# Shaping a nanobody against an OmpA-like domain

The target is a bacterial OmpA-like domain-containing protein, represented here by what may be a single domain.

Target sequence: MGVIRQISQVLQQESGMNLKIVGHTDADGSDENNLALSQKRAEAVKNALVSVYGIDANRLRAEGKGETEPVADNTTTDGKAQNRRVEFIKI

Starting nanobody: QVQLQESGGGLVQAGGSLRLSCAASGSFSSLNYMGWYRQAPGKQRELVAVIINRITIIADSVKGRFTISRDNAKNTVYLQMDSLRPEDTAVYYCNAQSQGRRSDSYWGQGTQVTVSS

The site spans a target helix, including Val3, Gln6, Ile7, Val10 and Gln13, the following Glu14, and a strand from Glu87 to Lys90. Nanobody residues are numbered sequentially, not by an antibody scheme. All structures and outcomes are computed predictions, not measurements.

## CDR2 and nearby CDR1

Problem: What do I52V, T56V and G100S do to the starting design? Binder Ile52 packs against target Gln6, Thr56 grazes target Phe88, and Gly100 has no steady contact.

Solution: The mutant is predicted to bind better and becomes the current lead. Contacts at these positions hardly change, so they do not explain the gain.

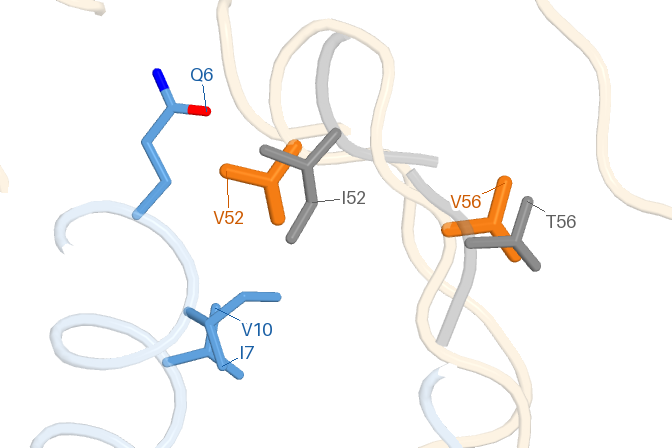
I52V and T56V near target Gln6, Ile7 and Val10, with old side chains gray, new ones orange and target residues blue. Here and below, any dashes link polar atoms that lie close in one sampled model; the discussion ignores those that don't recur across predictions.

Problem: Binder Tyr33 rests on target Val10 and hydrogen-bonds to target Gln13. What follows from Y33E?

Solution: Predicted affinity decreases sharply. Glutamate only brushes both partners, probably because it lacks the ring's broad surface for covering a hydrophobic valine.

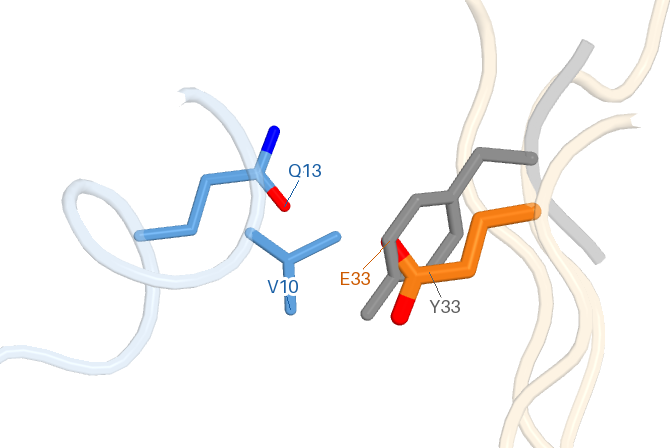
Y33E with target Val10 and Gln13.

Problem: How do N53T and I57L fare? Binder Asn53 hydrogen-bonds to target Gln6, while Ile57 sits against target Ile7 and Val10.

Solution: This mutant ranks lower. Thr53 loses the hydrogen bond, and Leu57 trades the helix for target Met17, Leu19 and Phe88. Either change could be responsible.

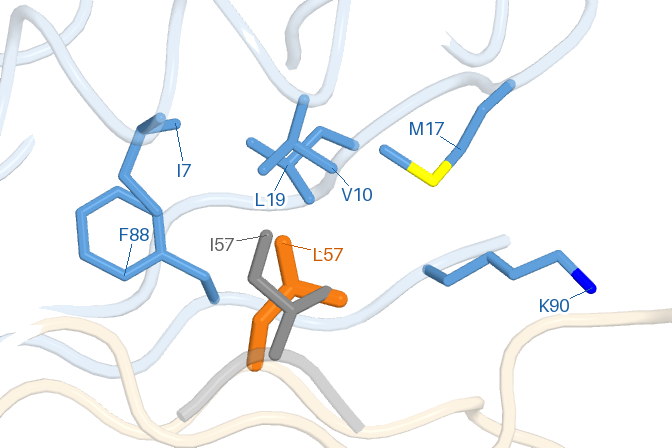
I57L among target Ile7, Val10, Met17, Leu19 and Phe88.

Problem: Binder Val52 and Asn53 contact target Gln6, and Ile55 contacts target Val3, Ile7 and Phe88. Where do V52I, N53D and I55V take us?

Solution: Predicted affinity is about unchanged, and the current lead stays. The pose shifts: Ile52 adds target Val3 and Ile7, Val55 lets go of Ile7, and Asp53 moves to Val3. Target Glu14 swaps a hydrogen bond from binder Tyr37 for a salt bridge with Arg45. Gains and losses may cancel.

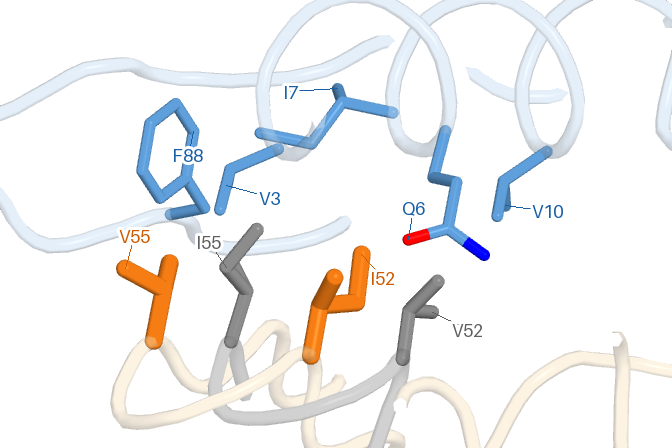
I55V and V52I with target Val3, Gln6, Ile7, Val10 and Phe88.

Problem: What about Y33L, I58L and R102K? Binder Tyr33 engages target Val10 and Gln13, Ile58 forms backbone hydrogen bonds with target Phe88 and Lys90, and Arg102 skims target Gln12 and Gln13.

Solution: The mutant is predicted to bind much worse. Leu58 preserves the backbone pairing and Lys102 has no steady partner. Leu33 hardly reaches the helix, making the lost tyrosine the likeliest cause.

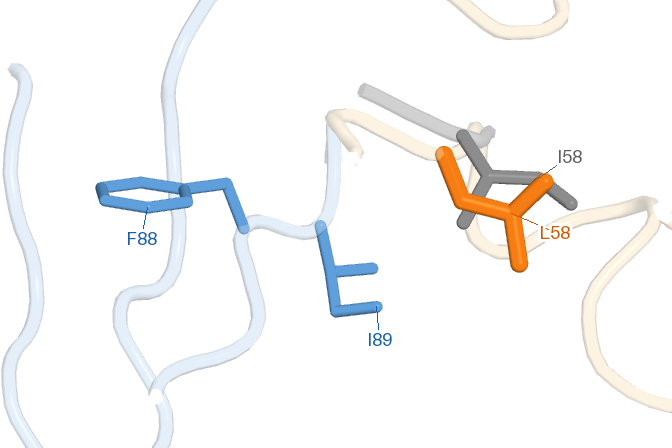
I58L beside target Phe88 and Ile89.

Problem: Binder Val56 grazes target Phe88, and Ile57 packs against target Ile7 and Val10. What happens with V56M and I57W?

Solution: The mutant ranks far lower and docks differently. Met56 has no steady contact, while Trp57 lies against target Val10, Gln13 and Glu14, hydrogen-bonding to the last. The indole may be too large for isoleucine's place.

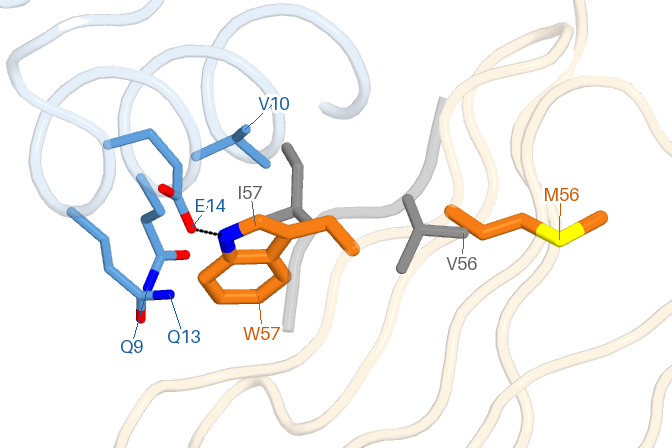
I57W and V56M with target Gln9, Val10, Gln13 and Glu14, the old binder superimposed on the new pose.

Problem: What is the effect of Y33L, I58D and A59Y? Binder Tyr33 meets the target helix, Ile58 pairs with the target strand, and Ala59 lightly touches target Ile89 and Lys90.

Solution: Predicted affinity falls steeply, and no reliable pose emerges. Losing the ring, adding charge and crowding the strand are all plausible causes.

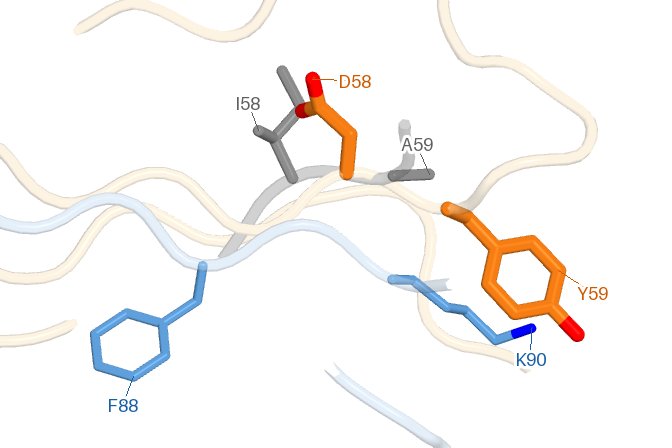
I58D and A59Y with target Phe88 and Lys90.

Problem: Binder Asn53 bonds to target Gln6, while Ile55 and Ile57 together cover target Val3, Ile7, Val10 and Phe88. How do N53Q, I55L and I57W compare?

Solution: They rank far lower, in a different pose. Gln53 bonds to the backbone of target Val86 and Phe88, Leu55 meets target Leu19, Phe88 and Lys90, and Trp57 again lies by target Gln13 and Glu14. These new contacts apparently cannot replace the original fit.

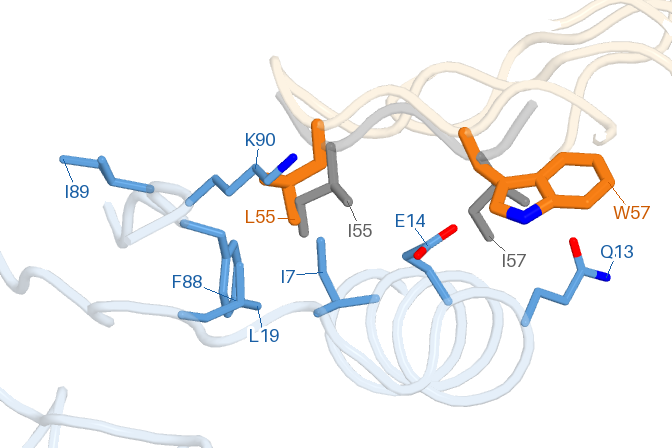
I55L and I57W with target Ile7, Gln13, Glu14, Leu19 and Phe88, the old binder superimposed on the new pose.

Problem: What do I55N and I58G bring? Binder Ile55 contacts target Val3, Ile7 and Phe88, and Ile58 pairs with the target strand through its backbone.

Solution: Predicted binding is much worse. Asn55 loses target Ile7 and sets a polar amide against hydrophobic neighbours. Gly58 keeps the backbone bonds, though its flexibility may make the pairing costlier.

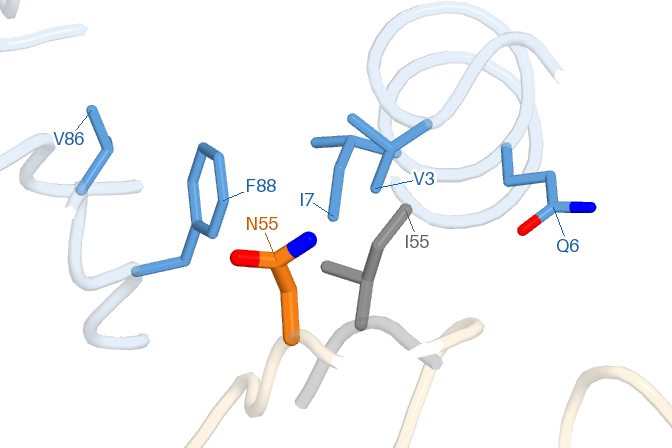
I55N near target Val3, Ile7 and Phe88.

Problem: Binder Tyr33 and Ile57 both contact target Val10, and Arg102 skims the helix end. What becomes of Y33I, I57Y and R102S?

Solution: This mutant ranks far lower, with no dependable pose to inspect. Both the lost ring at 33 and the added bulk at 57 echo earlier setbacks.

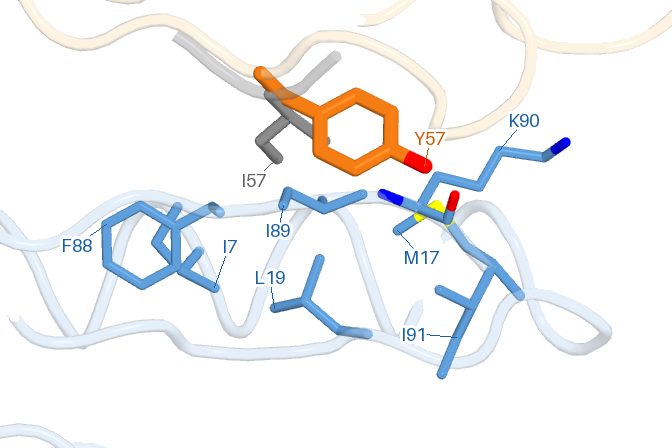
I57Y near target Ile7, Met17, Leu19 and Phe88, the mutant superimposed on the current lead's pose.

## The base of CDR3 and the strand pairing

Problem: Binder Gln97 hydrogen-bonds to target Gln13, and Asp104 has no steady contact. What do Q97R and D104E change?

Solution: Predicted affinity increases, and this mutant becomes the current lead. Arg97 keeps the Gln13 bond and adds a salt bridge to target Glu14, while Glu104 stays uninvolved. The charge pair is the likely reason, although neither mutation is tested alone.

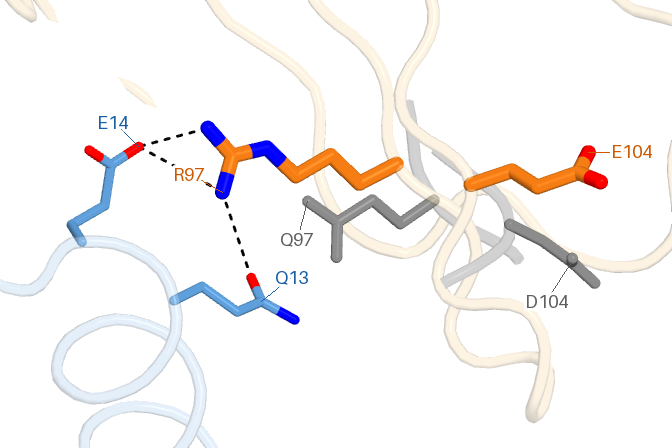
Q97R and D104E with target Gln13 and Glu14.

Problem: How do I57M, I58W and Q99K turn out? Binder Ile57 contacts target Ile7 and Val10, Ile58 pairs with the target strand, and Gln99 has no steady partner.

Solution: The mutant is predicted to bind far worse. Met57 adds target Met17, Leu19 and Phe88, Trp58 adds target Ile89, and Lys99 remains free. But the pose shifts and binder Asn53 loses target Gln6, suggesting that the extra bulk displaces CDR2.

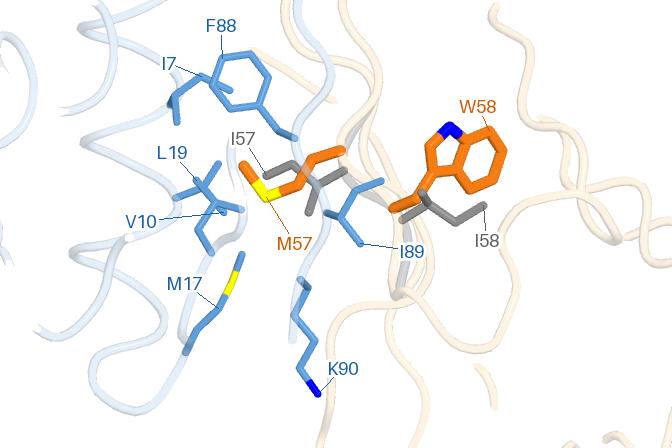
I57M and I58W with target Ile7, Val10, Met17, Leu19, Phe88 and Ile89.

Problem: Binder Ala59 only brushes target Ile89 and Lys90. What does A59F do?

Solution: Predicted affinity decreases greatly. Phe59 packs against target Lys90, while binder Val52 loses a contact with target Val10. Those modest changes explain little, though a large ring may strain the fit beside the paired strands.

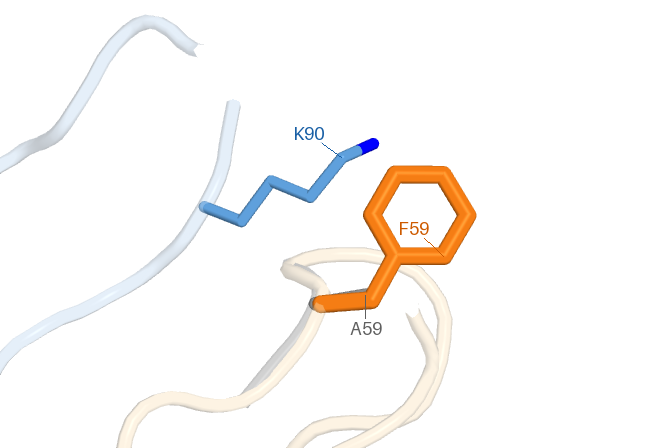
A59F beside target Lys90.

## The CDR3 loop and the Phe88 contact

Problem: Binder Gln99 makes no steady contact with the target. What comes of Q99I?

Solution: The mutant ranks higher and is now the current lead. Ile99 packs against target Gln6 and Gln9, and the backbones of binder Ser98 and Ile99 hydrogen-bond to target Gln13. Isoleucine probably settles the loop onto the helix by covering the glutamines' nonpolar stems.

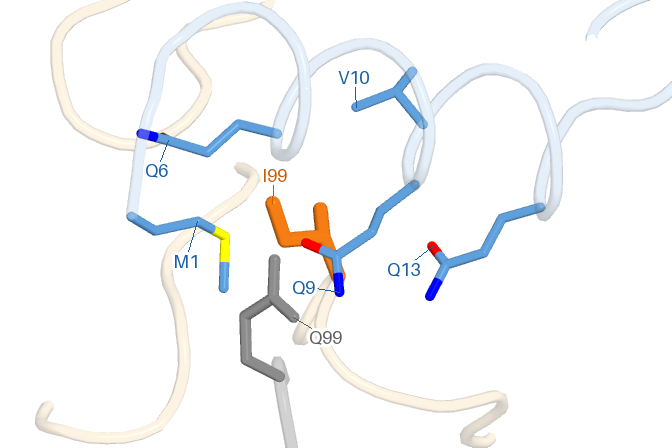
Q99I with target Gln6, Gln9, Val10 and Gln13, the old binder superimposed on the new pose.

Problem: Binder Ser98 bonds to target Gln13 through its backbone. What about S98D?

Solution: Predicted affinity holds about level, so the current lead stays. Asp98 has no steady contact, and binder Ile99 trades target Gln6 for Val10. The bond from position 98 appears dispensable.

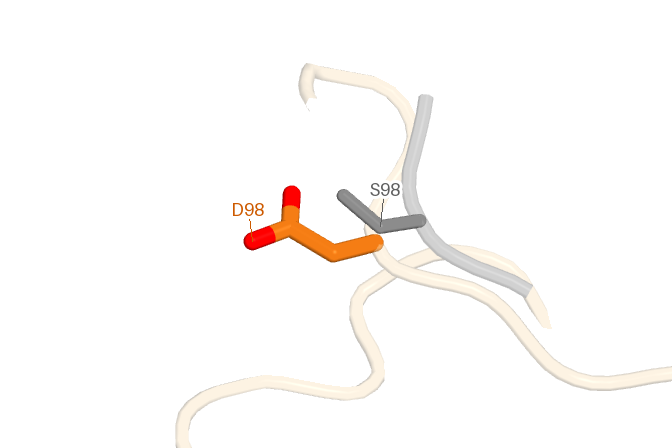
Close-up of S98D.

Problem: Binder Ile55 contacts target Val3, Gln6, Ile7 and Phe88, Val56 grazes Phe88, and Ile57 contacts Ile7. What results from I55V, V56A and I57S?

Solution: The mutant ranks far lower and has no trustworthy pose. Shrinking all three probably strips away too much hydrophobic surface. Val55 appeared earlier without a net loss, which points suspicion toward the other mutations.

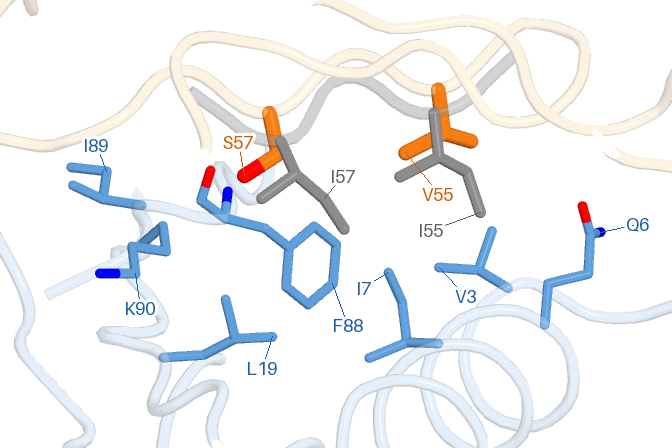
I55V and I57S near target Val3, Ile7 and Phe88, the mutant superimposed on the current lead's pose.

Problem: Binder Arg101 lightly touches target Gln13. How does R101S compare?

Solution: It ranks about the same and is not carried forward. Serine touches Gln13 just as lightly, so the charge seems to contribute little.

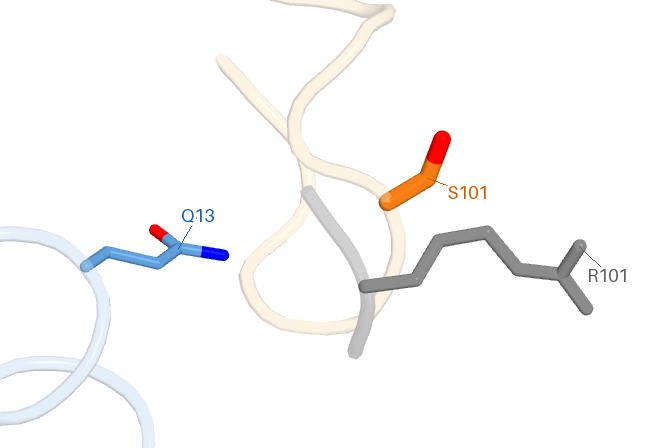
R101S with target Gln13.

Problem: Binder Val56 grazes target Phe88. What does V56I do?

Solution: Predicted binding is essentially unchanged, and valine stays. Ile56 also only grazes Phe88, so the extra carbon seems to find nothing to cover.

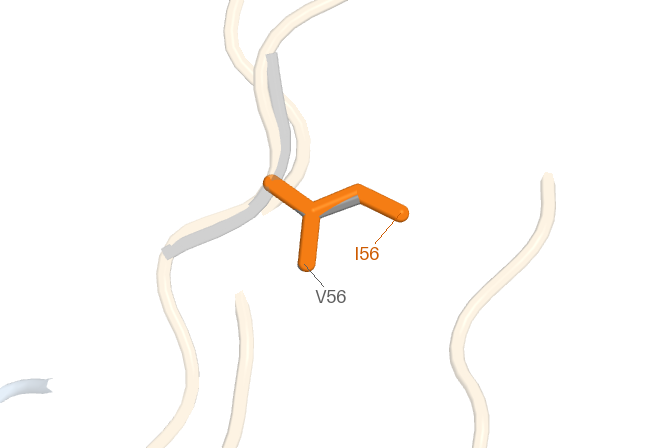
Close-up of V56I.

## The whole interface

The best design carries I52V, T56V, Q97R, Q99I, G100S and D104E. It is predicted to bind far better than the start, with a confidently modelled interface.

Final nanobody: QVQLQESGGGLVQAGGSLRLSCAASGSFSSLNYMGWYRQAPGKQRELVAVIVNRIVIIADSVKGRFTISRDNAKNTVYLQMDSLRPEDTAVYYCNARSISRRSESYWGQGTQVTVSS

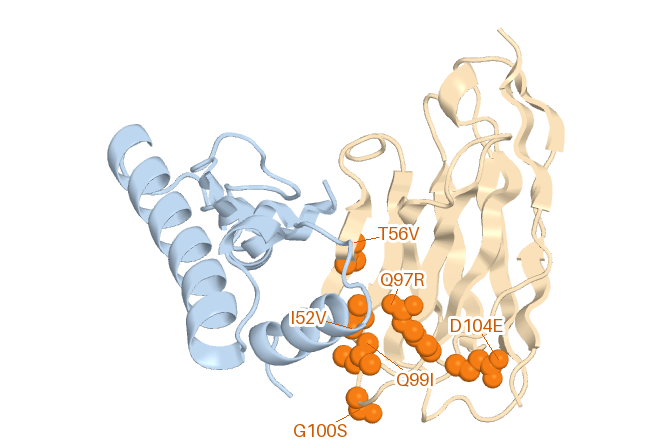
The final complex, with the target pale blue, the binder pale orange and side chains that differ from the start as orange spheres.

The predictions favor medium-sized, branched hydrophobic residues against target Val3, Ile7, Val10 and Phe88: binder Val52, Ile55 and Ile57, with aromatic Tyr33 over Val10. Every mutant altering 57 ranks lower, though each carries other mutations too.

Along the target strand, they favor backbone pairing through binder Ile58 and Asp60, a small Ala59 between them, and Lys63 opposite target Glu87. On the helix's polar face, they favor binder Asn53 bonding to target Gln6, positively charged Arg97 reaching target Gln13 and Glu14, Tyr37 also bonding to Glu14, and hydrophobic Ile99 against target Gln6 and Gln9.

Binder positions 56, 98 and 101 tolerate the single mutations tried. The predictions argue against removing the ring at 33, placing large side chains at 57 through 59, or making 55 or 57 polar.